A binder to this bacterial mRNA interferase had to recognize a site made mostly of loops, where lysine, arginine and glutamate side chains mingle with small polar residues and a few hydrophobic ones. Covering such a surface strips water from polar groups, a cost that must be repaid with salt bridges, hydrogen bonds and close packing.

Target sequence: MKSADIYWVNLDPTIGDEIKKKRPVVILNEGHQKHLKLAIVVPITSWRSKLEENPFFVTLEPSQANRLTKKSLIDCFQVRAVSHHRFLEKLGQITEKQMDLIKKSLSLILDIDPEDCE

Starting antibody Fv: VH: EVQLVESGGDLVKPGGSLKLSCAASGFTFSDYWMSWVRQTPDKRLEWVATISDDDDEKYYPDTVKGRFTISRDNAKNTLYLQMSSLKSEDTAMYYCTRDPDYDDEDGELKEYWGQGTSVTVSS VL: NIMMTQSPSSLAVSAGEKVTMNCKSSQSVDNSEDSNNMIAWYQQKPGQSPKLLIYWIDLRLSGVPDRFTGSGSGTDFTLTISSVQTEDLAVYYCHQRDSDYIHTFGGGTKLEIK

Binder residues carry H: for the heavy chain or L: for the light chain, target residues have no prefix, and numbering is sequential along each chain. All structures and changes in binding here were computed, not measured.

## Trial 1: L:E33Q

L:E33Q left predicted binding essentially unchanged. In CDR-L1, the glutamate had packed against Thr95 and hydrogen-bonded through its backbone to Ser63, whereas glutamine lay against Ala65. The negative charge seemed dispensable, and the starting design remained the current lead.

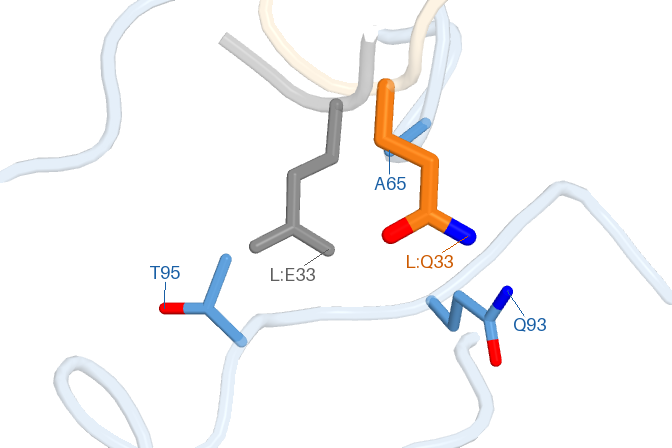
L:E33Q with target Ala65, Gln93 and Thr95, showing the old side chain in gray, the new in orange and the target in blue. Only one of the repeated predictions is pictured each time, with dashes for its possible hydrogen bonds; the description keeps to bonds found in a majority of the models.

## Trial 2: H:Y102P and H:G107Y

Together, H:Y102P and H:G107Y were predicted to be harmful and were not kept. In CDR-H3, H:Tyr102 had nestled among Trp8, Pro24, Ile44, Thr45 and Leu68, hydrogen-bonding to Ser72 and the Lys70 backbone. Proline, which cannot donate a hydrogen bond, retained only Pro24. New packing by H:Tyr107 against Trp8, Lys22 and Leu88 either failed to compensate or carried its own cost.

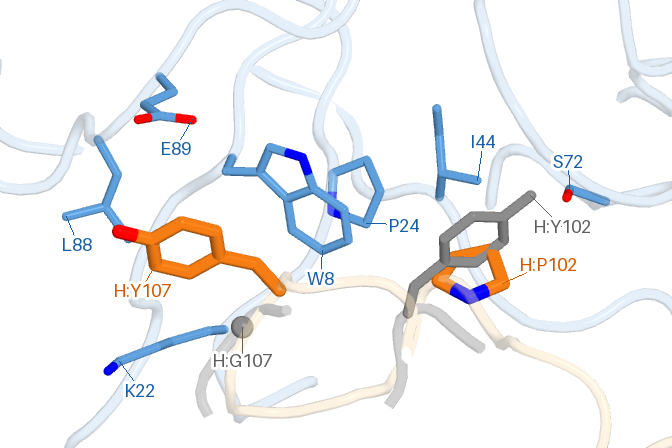
H:Y102P and H:G107Y with target residues including Trp8, Lys22, Pro24 and Ser72.

## Trial 3: L:W56E and L:R97Q

With L:W56E and L:R97Q, predicted binding was far weaker. L:Trp56 of CDR-L2 had covered Pro62, Ser63, Gln64 and Arg67 and hydrogen-bonded to the Leu68 backbone, while L:Arg97 of CDR-L3 had bonded to the Thr69 backbone. The variant could not be placed reliably on the target and was dropped. At least one original residue probably anchored this loop.

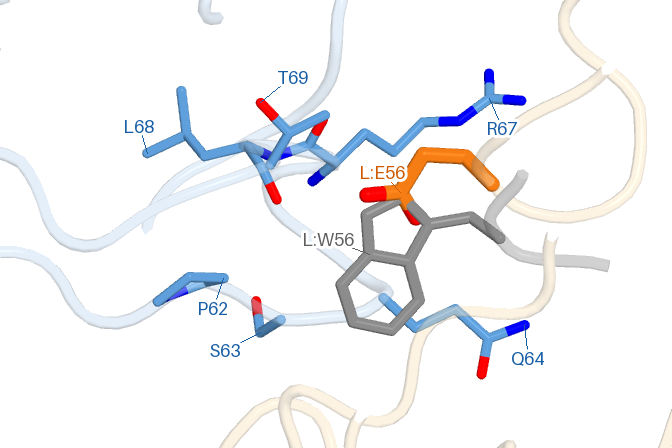
L:W56E with target Pro62, Ser63, Gln64, Arg67, Leu68 and Thr69.

## Trial 4: H:Y102Q and L:S35N

H:Y102Q and L:S35N improved predicted binding, and this variant became the current lead. Glutamine kept the tyrosine's packing against Trp8, Pro24 and Leu68, but hydrogen-bonded to the backbone of Arg67 and Thr69 in place of Lys70 and Ser72. L:Asn35 preserved the serine's backbone bond with Gln64. A flexible amide may suit the target's exposed backbone, although neither substitution was isolated here.

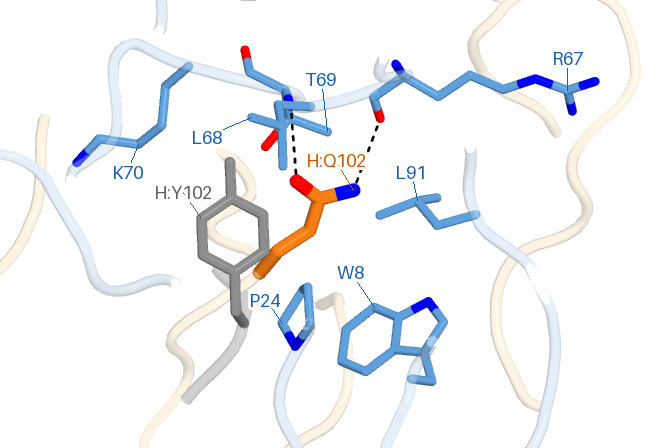
H:Y102Q with target residues including Trp8, Pro24, Arg67 and Thr69.

## Trial 5: H:E57G and H:E108F

The pair H:E57G and H:E108F was predicted to be harmless, but brought no gain and was not kept. Glycine removed a CDR-H2 salt bridge to Lys71. In CDR-H3, phenylalanine reached Trp8, where glutamate had lacked a stable partner. The effects may have cancelled, or both may have been small.

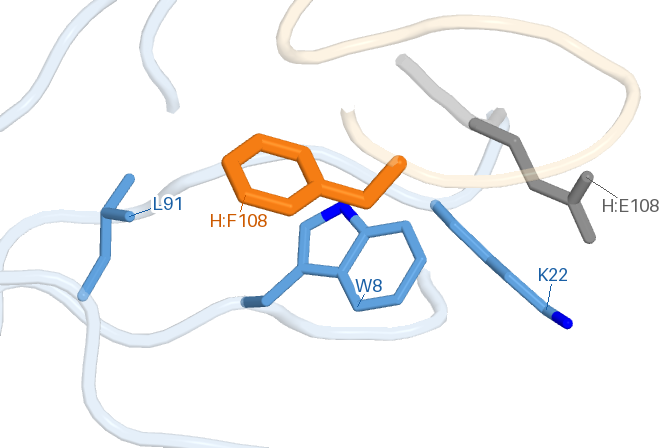
H:E108F with target Trp8, Lys22 and Leu91.

## Trial 6: L:W56S and L:L59W

L:W56S and L:L59W greatly reduced predicted binding and were discarded. Both original CDR-L2 residues had packed against Arg67, and no dependable model of the new complex emerged. Serine cannot reproduce the broad face of tryptophan. Taken with trial 3, this pointed to L:Trp56, although the added bulk at L:59 could also have contributed.

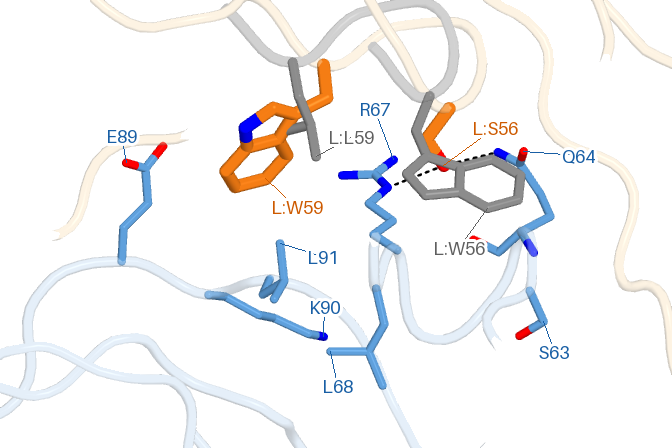
L:W56S and L:L59W with target residues including Gln64, Arg67, Glu89 and Leu91.

## Trial 7: H:E57L and L:E33P

Predicted binding was stronger with H:E57L and L:E33P, and both entered the current lead. Leucine exchanged the Lys71 salt bridge for packing against Trp47. L:Pro33 formed a backbone hydrogen bond to Ser63, which the glutamate had only grazed in the preceding lead. Hydrophobic contact, a stiffer CDR-L1, or both could explain the gain.

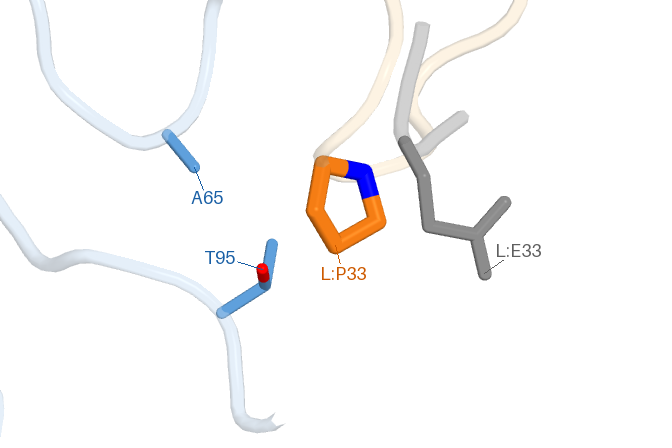
L:E33P with target Ala65 and Thr95.

## Trial 8: H:D103Y and L:L59Y

H:D103Y and L:L59Y reduced predicted binding and were not retained. H:Asp103 had formed salt bridges with Arg23 and Lys70. Its replacement packed against Pro24, Ile44, Thr45, Ser46 and Lys70 and hydrogen-bonded to Ser72. L:Tyr59 kept Arg67 and added Leu91 and a hydrogen bond to Glu89. The wider contact may not have repaid the lost charge pairing.

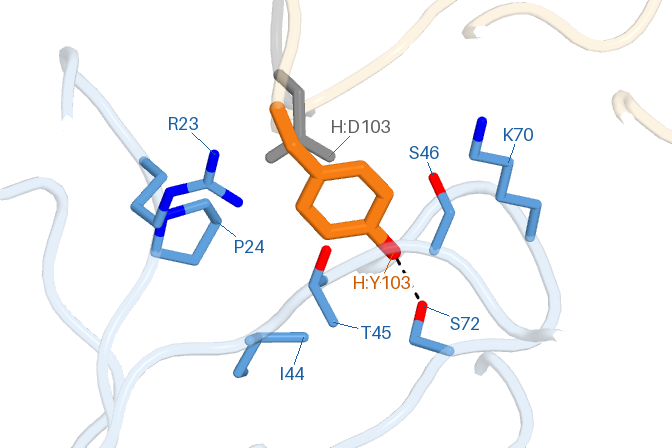
H:D103Y with target residues including Arg23, Ile44, Lys70 and Ser72.

## Trial 9: L:N35S and L:Y55F

Predicted binding was about the same after L:N35S and L:Y55F, so the current lead stood. Serine lost the backbone bond with Gln64, but neighboring L:Asn36 gained a bond to that residue, perhaps compensating. The framework phenylalanine packed against Thr69, which tyrosine had only brushed. Tolerance of the reversion suggested that H:Y102Q mattered more in trial 4.

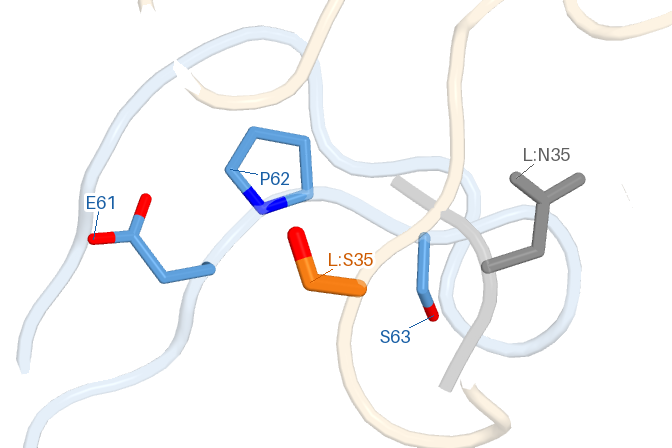
L:N35S with target Glu61, Pro62 and Ser63, the old binder superimposed on the new pose.

## Trial 10: L:I57Q and L:L59F

L:I57Q and L:L59F were predicted to be harmless but no better, and were left out. Glutamine, like isoleucine, scarcely reached Gln64, and phenylalanine took over the leucine's packing against Arg67. Nearby, L:Asp58 lost its salt bridge to Arg67 while CDR-L1 gained hydrogen bonds, possibly an even exchange.

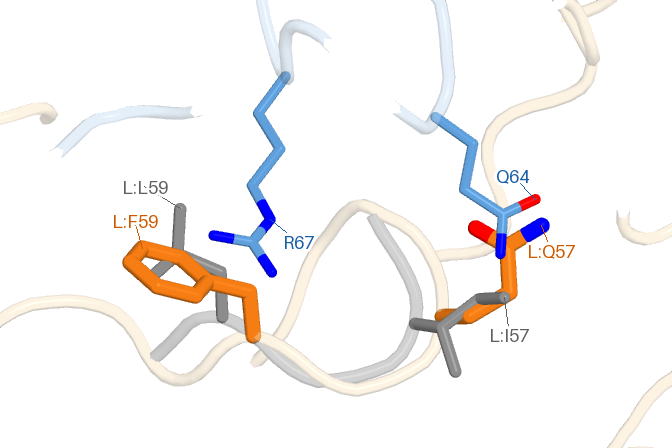
L:L59F and L:I57Q with target Gln64 and Arg67.

## Trial 11: H:P100A

The single substitution H:P100A was predicted to be helpful and joined the current lead. Alanine made the same backbone hydrogen bond to Thr69 as proline. Meanwhile H:Gln102 lost contacts, and H:Glu108 approached the like-charged Glu89, so the contacts did not explain the gain. Removing the proline ring may have relaxed CDR-H3.

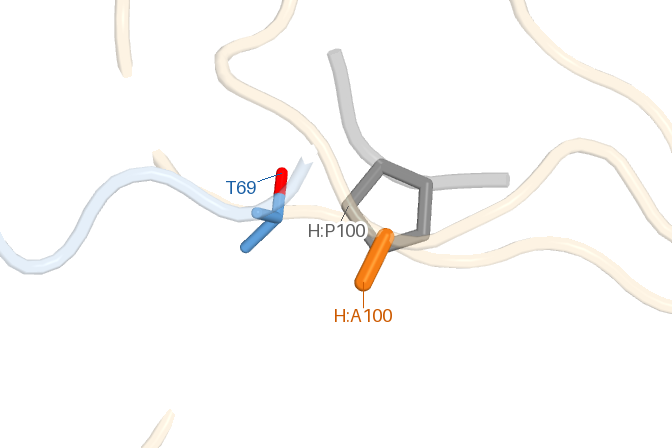
H:P100A with target Thr69.

## Trial 12: H:G107F and L:N36T

H:G107F and L:N36T gave weaker predicted binding and were dropped. Glycine had made only glancing contact with Trp8 and Glu89, whereas phenylalanine packed against Lys22. H:Gln102 rearranged its contacts, and H:Asp53 lost a hydrogen bond to Ser46. L:Thr36 stayed as peripheral as the asparagine, making the heavy-chain substitution the likelier cause.

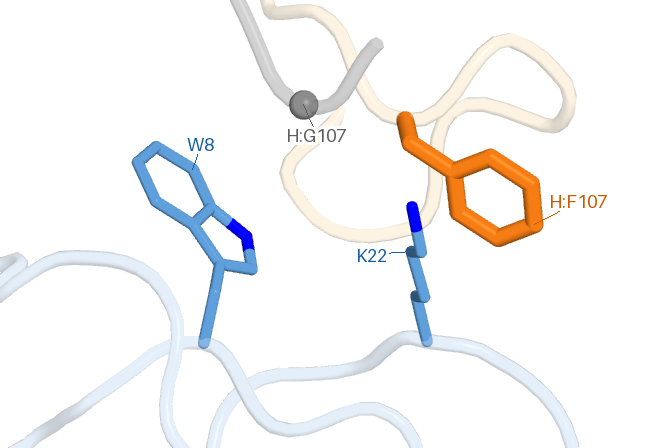
H:G107F with target Trp8 and Lys22.

## Trial 13: H:G107F and L:L61A

Combining H:G107F with L:L61A sharply reduced predicted binding, and neither was kept. Phenylalanine now lay against Trp8 and Leu88, and L:Tyr55 lost its packing against Thr69. Neither leucine nor alanine at L:61 touched the target consistently, so any effect there was probably indirect, perhaps through support of CDR-L2.

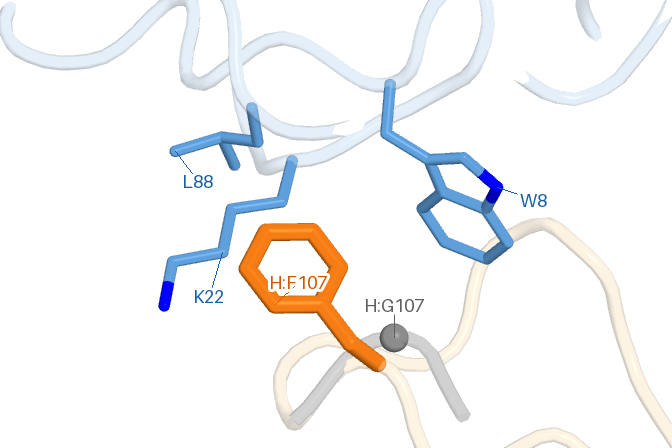
H:G107F with target Trp8, Lys22 and Leu88.

## Trial 14: H:E108K and L:N36T

With H:E108K and L:N36T, predicted binding was effectively unchanged, and the current lead remained. Lysine removed the like-charge encounter with Glu89 but found no lasting partner, while threonine again skimmed Pro62 and Ser63. The repulsion was apparently minor, or its relief was offset by lost contacts such as L:Tyr101 packing against Pro62.

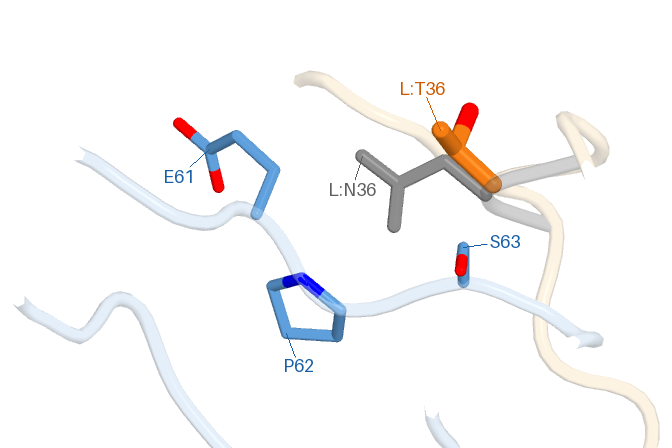
L:N36T with target Glu61, Pro62 and Ser63.

## Trial 15: H:G107F

On its own, H:G107F was predicted to be harmful and was not kept. The ring packed against Trp8, Leu88 and Glu89, but H:Gln102 stopped packing against Trp8 and H:Asp53 lost its bond to Ser46. Glycine may permit a loop shape that a bulky residue disturbs. This substitution could account for trial 12, and the larger loss in trial 13 suggested an added cost from L:L61A.

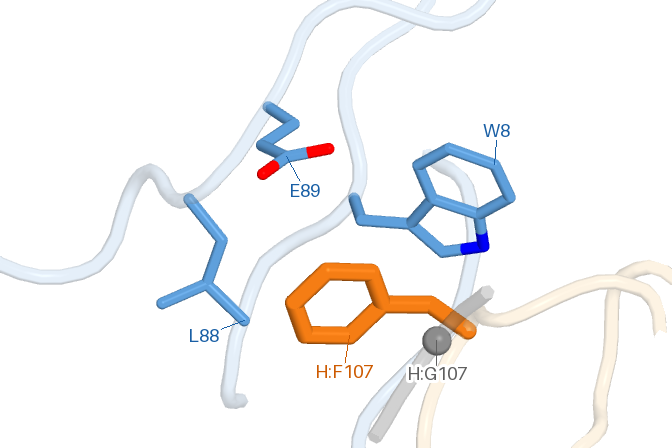
H:G107F with target Trp8, Leu88 and Glu89.

## The final design

The best design came from trial 11 and carried H:E57L, H:P100A, H:Y102Q, L:E33P and L:S35N. Its predicted binding was far stronger than that of the starting design, and its interface was modelled with confidence.

Final sequence: VH: EVQLVESGGDLVKPGGSLKLSCAASGFTFSDYWMSWVRQTPDKRLEWVATISDDDDLKYYPDTVKGRFTISRDNAKNTLYLQMSSLKSEDTAMYYCTRDADQDDEDGELKEYWGQGTSVTVSS VL: NIMMTQSPSSLAVSAGEKVTMNCKSSQSVDNSPDNNNMIAWYQQKPGQSPKLLIYWIDLRLSGVPDRFTGSGSGTDFTLTISSVQTEDLAVYYCHQRDSDYIHTFGGGTKLEIK

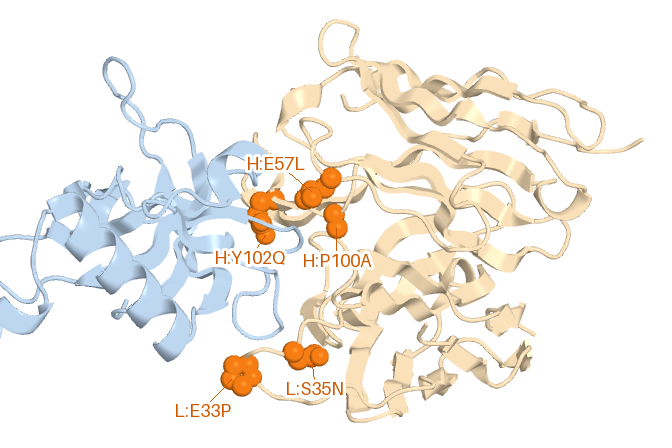
The final complex, with the target pale blue, the binder pale orange and side chains that differ from the start as orange spheres.

In the light chain, the predictions favored a broad aromatic side chain, L:Trp56, against the target loop from Pro62 to Leu68. Hydrogen bonds surrounded it, from L:Pro33 to Ser63 and Ala65, L:Asn35 to Gln64, L:Arg97 to Thr69 and L:Tyr101 to Glu61. In the heavy chain, the favored design set acids against basic residues, with H:Asp31 at Lys21, H:Asp53 and H:Asp54 at Arg48, and H:Asp101 at Lys70, although these positions were never varied. Alanine was preferred to proline at H:100, and paired trials supported leucine at H:57 beside Trp47 and glutamine at H:102 beside Trp8.

The predictions argued against an aromatic residue in place of H:Gly107. Less certainly, because each came with a second substitution, they disfavored proline at H:102, tyrosine at H:103, alanine at L:61 and the loss of L:Trp56 or L:Arg97. Overall, they favored matched charges and hydrogen bonds to the target backbone over added aromatic bulk.